# A nanobody against the transcriptional repressor NrdR

Target, NrdR from Heyndrickxia coagulans: MEETPLIVVKKDGNREEFNREKILRGLIKACEKRPVSLDQLEKISMEIEKEIRRQGYTEVSSTLIGEMVMDRLSKVDEVAYVRFASVYRQFKDLNVFLDELKELLNKNA

Starting nanobody: EVQLVESGGGLVQAGESLRLSCAASGSISSFSEMGWYRQPPGKQREGVAAITSDGLKSYAESVKGRFAISKANAKNTVYLQMNSLRPEDTAVYYCKVWKFGSKYWGQGTQVTVSS

Co-folded model of the target and the binder:
Amino acid sequence: MEETPLIVVKKDGNREEFNREKILRGLIKACEKRPVSLDQLEKISMEIEKEIRRQGYTEVSSTLIGEMVMDRLSKVDEVAYVRFASVYRQFKDLNVFLDELKELLNKNA
Amino acid sequence: EVQLVESGGGLVQAGESLRLSCAASGSISSFSEMGWYRQPPGKQREGVAAITSDGLKSYAESVKGRFAISKANAKNTVYLQMNSLRPEDTAVYYCKVWKFGSKYWGQGTQVTVSS
């Protein structure tokens, strides 16, 4: 079975090799002072890597990775999800941010 | 709720082209990433092509150079232009979108390429 390098394409077009530790560091930051164990975050990072590699892409956008992180965080800790989403989505104004939060609350209600 | 409807599938001969469309309920500018996946007979569903809201495109190695993904925000539609089709491209093709950490799938459209 051939192992193909996995490349992440960032929003600015720059490429870097996929690094699960970068995902883990982002999860840790989002969950700072939250009741979420390091073991849970490590499991999430491993699940994300496994799924990306299973899909067969050799290149993935950092946008996809961010969506997968948000998907997992929304099921673990809503505050951590909001913290990650606010940074990752780079909302341009408060109303856009509020609209996204309302969708989150409706989804989880 | 996001609804996705794929169209454009069919039976073609090797070497021919098809264009798949995925029409979304609501504005596709609100999706962070949109893409096409396919499930060949008896195999797991695999990625084909994806496009971010900013227009950044990604392709599976097996289709690179032959397939092109695009979108038309005004029509709320994502397209997959499939050129130089081969029998191994035979599969059910699915549209998938990401919005706010949620993923949504279409129902799929069959593409069959005869030799």

The site spanned several helices and a neighbouring patch of strands and loops. The binder's CDR3 lay along the target's Leu64 to Asp71 and reached toward Arg89 and Glu100, while CDR1 met Ser61, Leu64 and Glu67. CDR2 sat near the target's Val9, and the framework contacted Arg54 and Gln55.

All structures and outcomes here were computed, and none was tested by experiment. Numbering runs sequentially along each chain, without an antibody scheme. The current lead means the best design at the time of a trial, beginning with the starting nanobody.

## Trial 1: S32Y

The binder's Ser32, in CDR1, lay against the target's Glu67 and hydrogen-bonded to it. What S32Y did, in the prediction, was reduce binding sharply. The variant could not be placed reliably on the target. A bulky ring may not have fitted where a small hydroxyl had met the carboxylate.

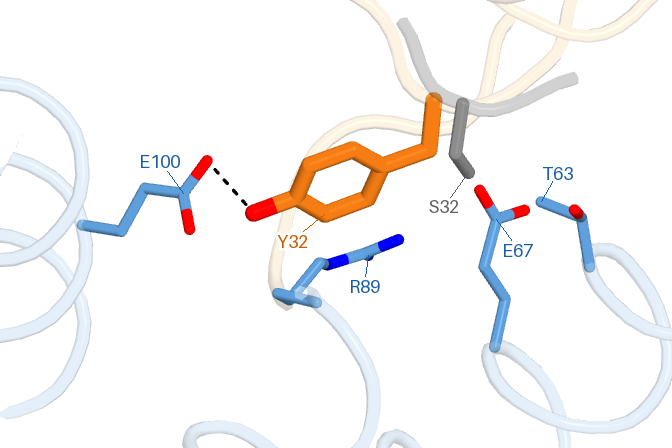
S32Y near the target's Thr63, Glu67, Arg89 and Glu100, with the old side chain gray, the new one orange and target residues blue. Dashes in these pictures mark polar contacts in a single prediction; only those that persist from model to model count as bonds in the text.

## Trial 2: S102T

Ser102, in the binder's CDR3, hydrogen-bonded to the target's Lys107. S102T left predicted binding about as tight as before. Threonine made the same bond, and its extra methyl group apparently added little. Serine was kept.

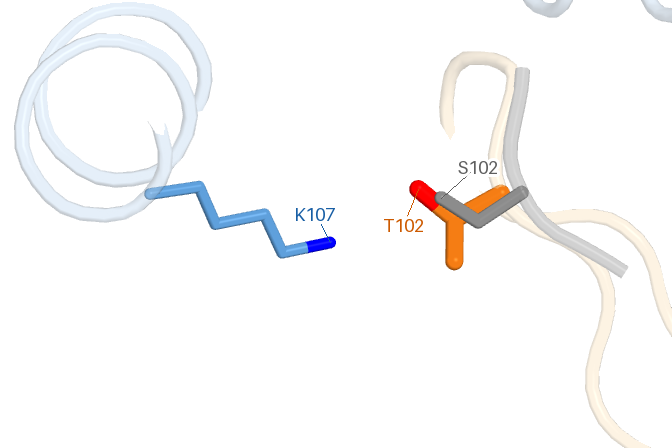
S102T beside the target's Lys107.

## Trial 3: S32Q

This mutation replaced the binder's Ser32, a partner of the target's Glu67, with a longer polar residue. The computed verdict was strongly destabilizing for binding, and no dependable binding mode emerged. Glutamine and tyrosine can both donate hydrogen bonds, so their shared result suggested that the position needed a short side chain.

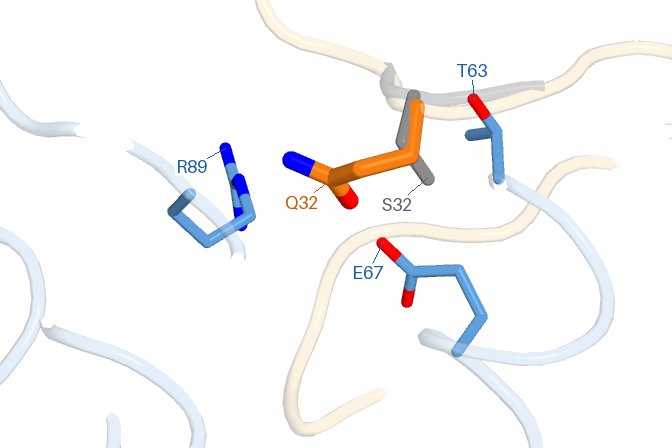
S32Q laid onto the earlier design's pose, near the target's Thr63, Glu67 and Arg89.

## Trial 4: F100V

The binder's Phe100, in CDR3, rested against the target's Arg89, Phe91 and Glu100, and its backbone hydrogen-bonded to Glu67 and Tyr81. It was changed to valine, and the predicted outcome was a steep decline in binding. The complex no longer had a well-defined arrangement. Valine is hydrophobic too, but probably lacked the reach and flat face of the ring.

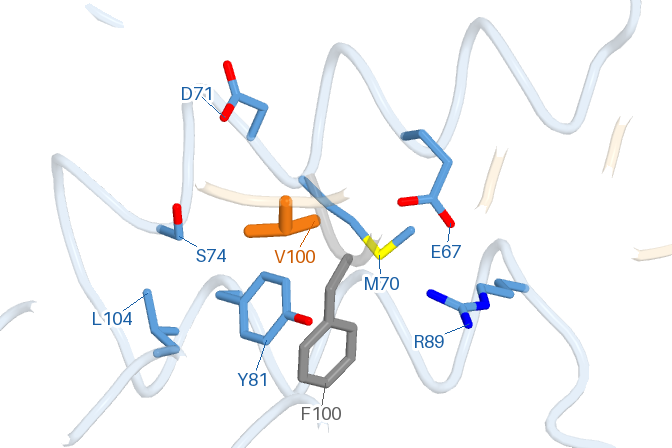
F100V among target residues including Glu67, Met70, Tyr81 and Arg89.

## Trial 5: S30G

Ser30, in the binder's CDR1, had no consistent contact with the target. The verdict on S30G was essentially unchanged predicted binding. Glycine only grazed the target's Arg89, and the lost side chain had presumably contributed little. The mutation was not carried forward.

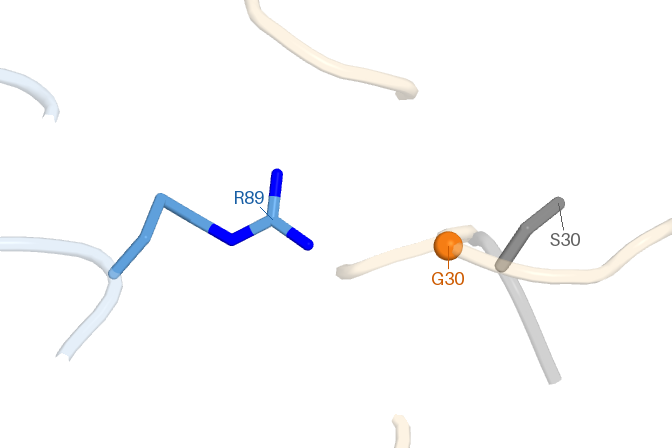
S30G near the target's Arg89.

## Trial 6: F100K and S102W

Lysine replaced the binder's Phe100, which lay against the target's Arg89, Phe91 and Glu100, and tryptophan replaced Ser102, the partner of the target's Lys107. Carrying both, the binder was predicted to bind far more weakly than the current lead. Its position on the target became uncertain. Losing the ring, adding charge near Arg89 or crowding the loop could each have contributed, and the trial did not separate them.

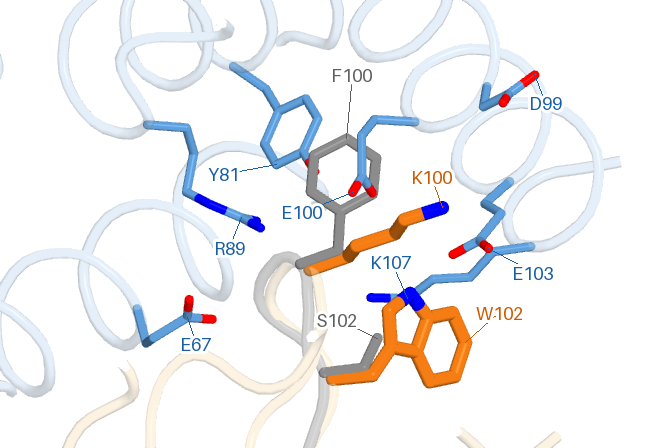
F100K and S102W laid onto the earlier design's pose, near the target's Glu67, Arg89, Glu100 and Lys107.

## Trial 7: F100S

Here serine alone replaced the binder's Phe100, the ring beside the target's Arg89. F100S reduced predicted binding and left no trustworthy placement. As with valine, the missing aromatic surface was a likely cause. The contacts did not explain why serine cost less than valine.

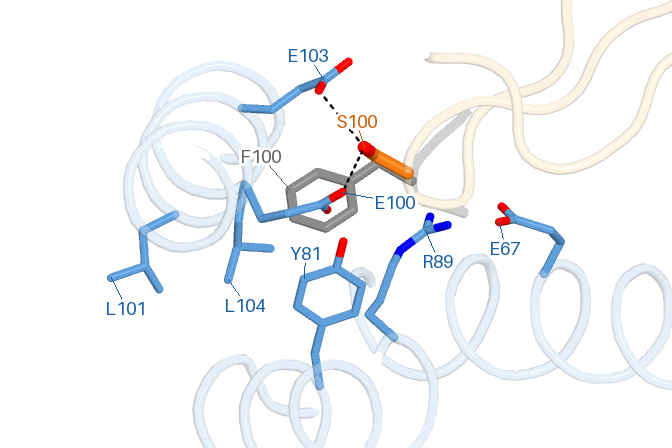
F100S among target residues including Glu67, Tyr81, Arg89 and Glu100.

## Trial 8: W98L

Trp98, in the binder's CDR3, covered the target's Leu64, Glu67, Met68 and Asp71 along a helix face. W98L was expected to leave the binder holding the target much less tightly. No reliable complex was obtained. Leucine kept the hydrophobic character but was probably too small to span the helical turns that the indole had covered.

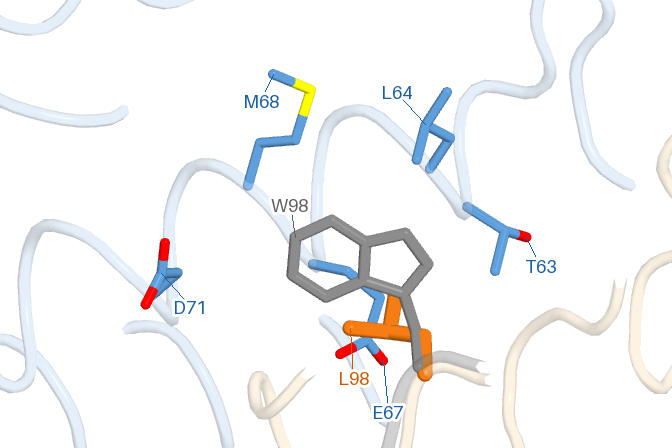
W98L laid onto the earlier design's pose, beside the target's Leu64, Glu67, Met68 and Asp71.

## Trial 9: L56I and Y59F

In the binder's CDR2, Leu56 rested on the target's Val9, and Tyr59 brushed Tyr57 and Thr58. The computed verdict on L56I with Y59F was stabilizing for binding, and this variant became the current lead.

Ile56 and Phe59 kept their predecessors' contacts, while the binder's Thr52 gained one with the target's Thr63. CDR2 may have settled a little differently, but neither mutation could be credited alone.

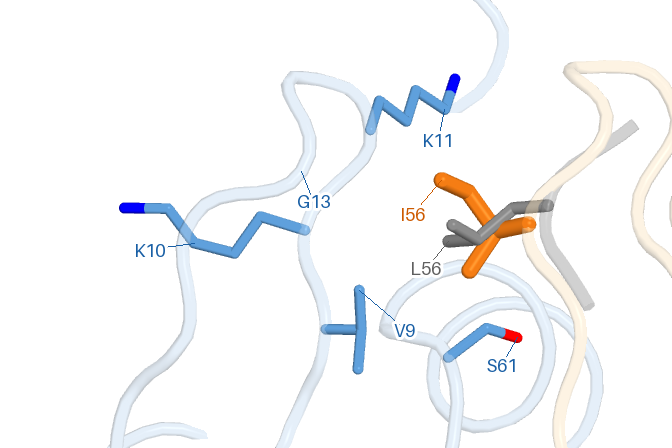
L56I near the target's Val9, Lys10, Lys11, Gly13 and Ser61.

## Trial 10: I56V

The binder's Ile56, which lay on the target's Val9, was shortened to valine. The predicted outcome was no real change in binding. Val56 touched both Val9 and Lys11, suggesting that this strand patch accepted aliphatic side chains of somewhat different sizes. Isoleucine stayed.

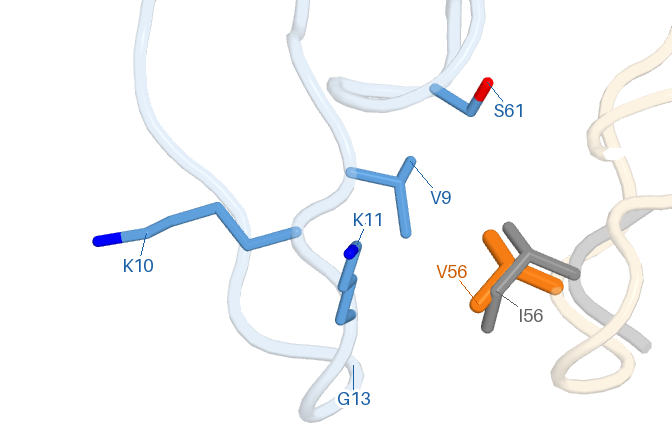
I56V near the target's Val9, Lys11 and Ser61.

## Trial 11: F100P and S102T

The binder's Phe100, with its ring contacts and backbone bonds to the target's Glu67 and Tyr81, became proline. Ser102, which had bonded to the target's Lys107 in the starting design, became threonine. The verdict was greatly reduced predicted binding, with no settled position on the target.

S102T alone had been neutral in an earlier lead, so proline was the likelier cause. It removes the aromatic ring, restricts the backbone and has no amide hydrogen to donate.

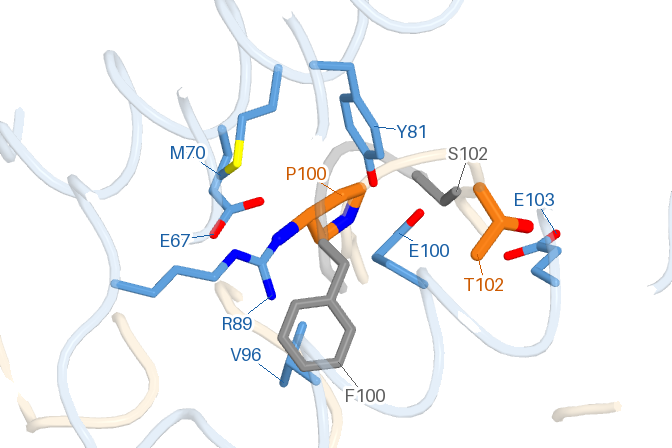
F100P and S102T near the target's Glu67, Tyr81, Arg89, Glu100 and Glu103.

## Trial 12: K99R

Lys99, in the binder's CDR3, formed a salt bridge with the target's Glu103. Carrying K99R, the binder showed improved predicted binding and became the current lead.

Arg99 paired with the target's Glu100 instead and leaned on Val96. The binder's Phe100 gained contacts with Val96 and Phe97, and its Ser102 now hydrogen-bonded to the target's Glu100. Arginine's broad guanidinium group suits a carboxylate, and the switch of partner may have seated the whole loop better.

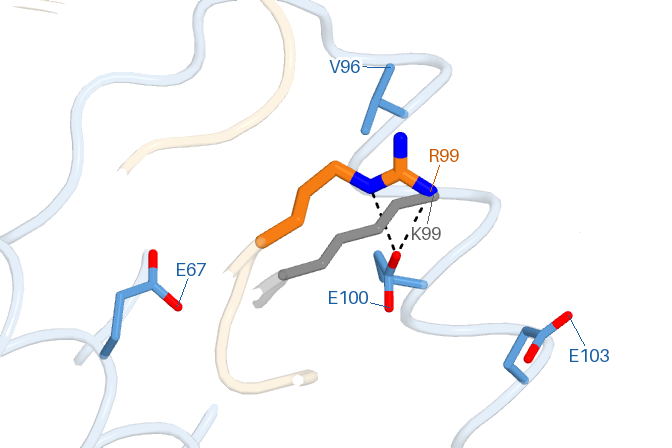
K99R near the target's Glu67, Val96, Glu100 and Glu103.

## Trial 13: G101T

Gly101, in the binder's CDR3, hydrogen-bonded through its backbone to the target's Glu67. G101T cut predicted binding severely, and the variant could not be positioned with any certainty. The loop may have needed glycine's backbone freedom, or had little room for a side chain. Gly101 was retained.

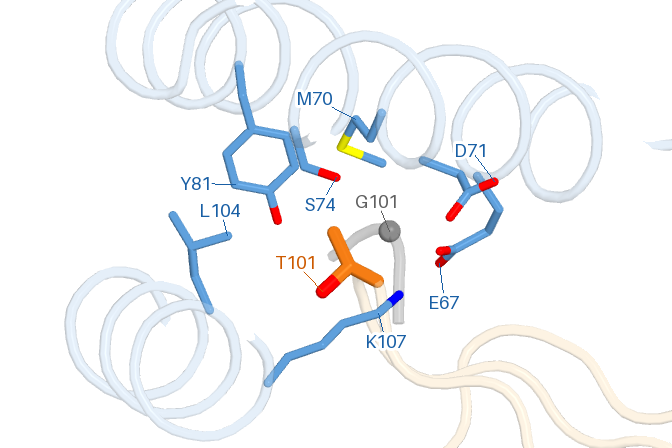
G101T among target residues including Glu67, Met70, Asp71 and Tyr81.

## Trial 14: S58Y

Ser58, in the binder's CDR2, touched the target's Tyr57. S58Y was predicted to leave the binder gripping the target more tightly, and it entered the current lead.

Tyr58 stretched across the target's Tyr57, Glu59, Val60, Ser61 and Leu64. In the framework, the binder's Tyr37 also picked up contact with the target's Gln55, Gln44 with Arg54, and Ala60 with Tyr57. The ring probably covered surface between strand and helix that serine could not reach.

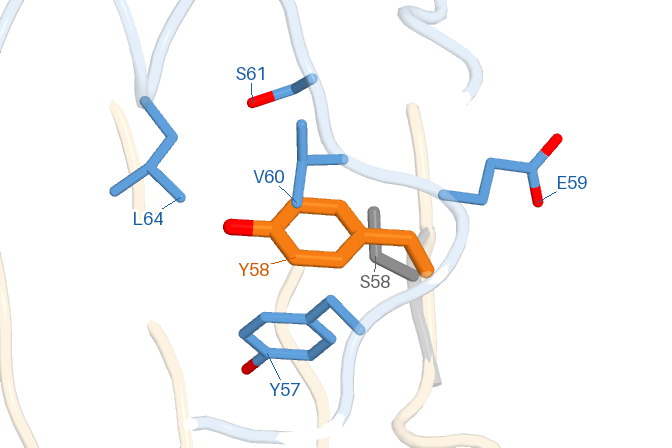
S58Y beside the target's Tyr57, Glu59, Val60, Ser61 and Leu64.

## Trial 15: Y58N and R99N

Asparagine replaced both the binder's Tyr58, which extended from the target's Tyr57 to Leu64, and Arg99, which touched Val96 and paired with Glu100. The computed verdict was destabilizing for binding, so the current lead stood.

Asn58 hydrogen-bonded to the backbone of the target's Glu59 but no longer reached Ser61 or Leu64. Asn99 made only glancing contacts and no salt bridge. Elsewhere, the binder's Gln44 lost the target's Arg54, and Ala60 lost Tyr57. New hydrogen bonds, from the binder's Ser32 to Arg89 and from its Val48 and Ala49 backbone to Tyr57, apparently did not compensate. Each mutation's share remained unknown.

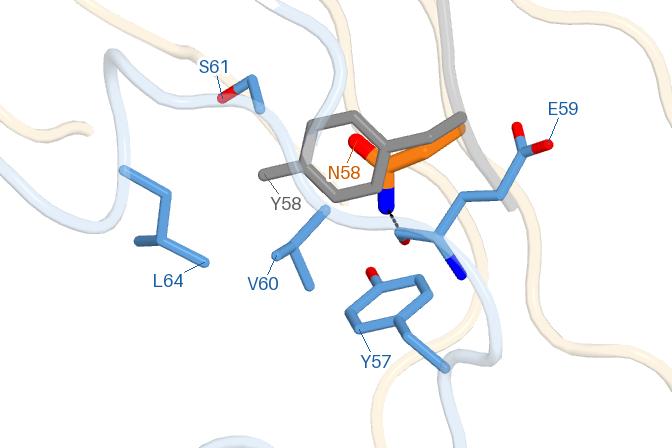
Y58N beside the target's Tyr57, Glu59, Val60, Ser61 and Leu64.

## Trial 16: G101K

The binder's Gly101, whose backbone bonded to the target's Glu67, was changed to lysine. The predicted outcome was a large decline in binding.

Lys101 kept that bond, touched the target's Met70, Asp71, Ser74 and Tyr81, and formed a salt bridge with Glu100. However, the binder's Arg99 lost its packing against Val96 and Glu100, and Gln44 lost its packing against Arg54. Together with the threonine result, this suggested that a side chain here disturbed the loop's fit, even when it made plausible contacts of its own.

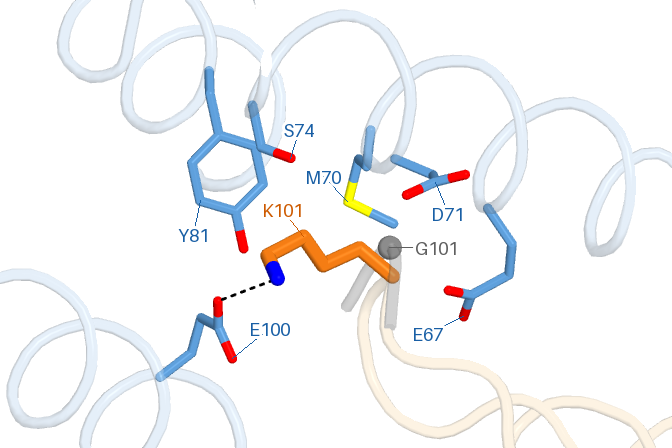
G101K among the target's Glu67, Met70, Asp71, Ser74, Tyr81 and Glu100.

## Trial 17: E33M and R99Y

Glu33, in the binder's CDR1, hydrogen-bonded to the target's Ser61 and lay against Leu64, while Arg99 paired with the target's Glu100. The verdict on E33M with R99Y was much weaker predicted binding, and no credible complex emerged. Methionine is a poor hydrogen-bond partner and tyrosine cannot form a salt bridge, so either or both may have been responsible.

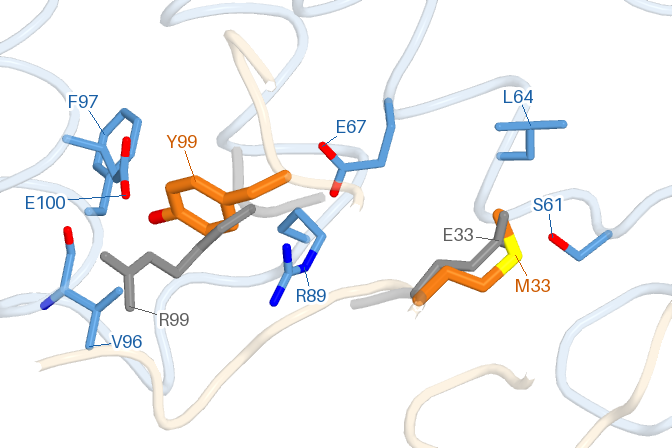
E33M and R99Y laid onto the earlier design's pose, near the target's Ser61, Leu64, Val96 and Glu100.

## Trial 18: K103Y

Lys103, in the binder's CDR3, formed a salt bridge with the target's Asp71 but also sat near the like charge of Lys75. Carrying K103Y, the binder was about level with the current lead in predicted binding, and lysine was kept.

Tyr103 only skimmed Asp71. The binder's Val48 gained a backbone bond to the target's Tyr57, while Ser32 lost its packing on Glu67 and Tyr58 its contact with Leu64. Removing an attraction and a repulsion together may have roughly cancelled out.

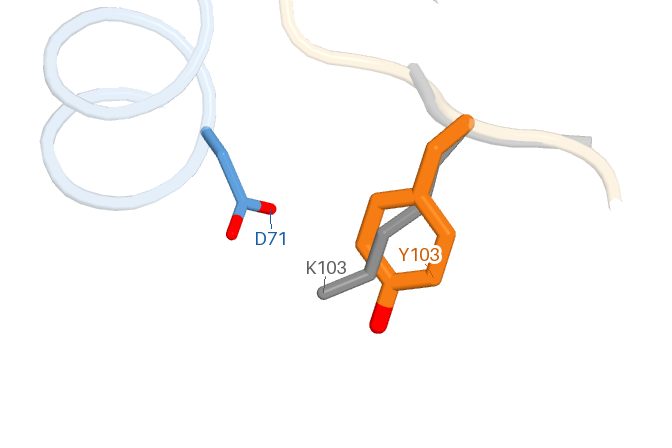
K103Y beside the target's Asp71.

## The final design

The best design came from trial 14 and carried L56I, S58Y, Y59F and K99R. Its predicted binding was far better than that of the starting nanobody, and its interface was modelled with confidence.

Final nanobody: EVQLVESGGGLVQAGESLRLSCAASGSISSFSEMGWYRQPPGKQREGVAAITSDGIKYFAESVKGRFAISKANAKNTVYLQMNSLRPEDTAVYYCKVWRFGSKYWGQGTQVTVSS

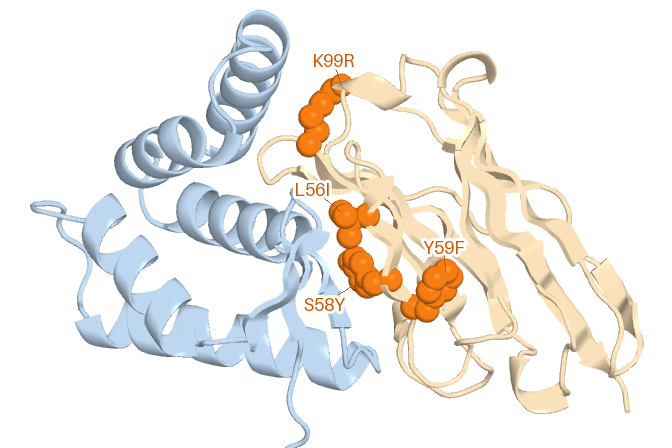
The whole final complex, with the target pale blue, the binder pale orange and side chains that differ from the start as orange spheres.

## What this target wants from a binder

The predictions favored a CDR3 with large aromatic side chains at two positions: Trp98 across the target's Leu64 to Asp71, and Phe100 against its Arg89, Val96, Phe97 and Glu100. Between them, arginine at binder position 99 was preferred to lysine and paired with the target's Glu100. The target's Glu67 was a hub for hydrogen bonds, from the binder's small Ser32 and the backbone of Phe100 and Gly101.

In CDR2, the predictions favored tyrosine at position 58, over the target's Tyr57 to Leu64, and an aliphatic residue at 56, against Val9. The binder's Glu33 bonded to the target's Ser61, though it was never varied alone, and framework contacts with the target's Arg54 to Thr58 completed the interface. Binder positions 30, 102 and 103 tolerated the single mutations tried.

The predictions argued against enlarging the binder's Ser32, shrinking Trp98, removing the ring of Phe100 or giving Gly101 a side chain. They favored added bulk where it covered more target surface without loosening the contacts already in place.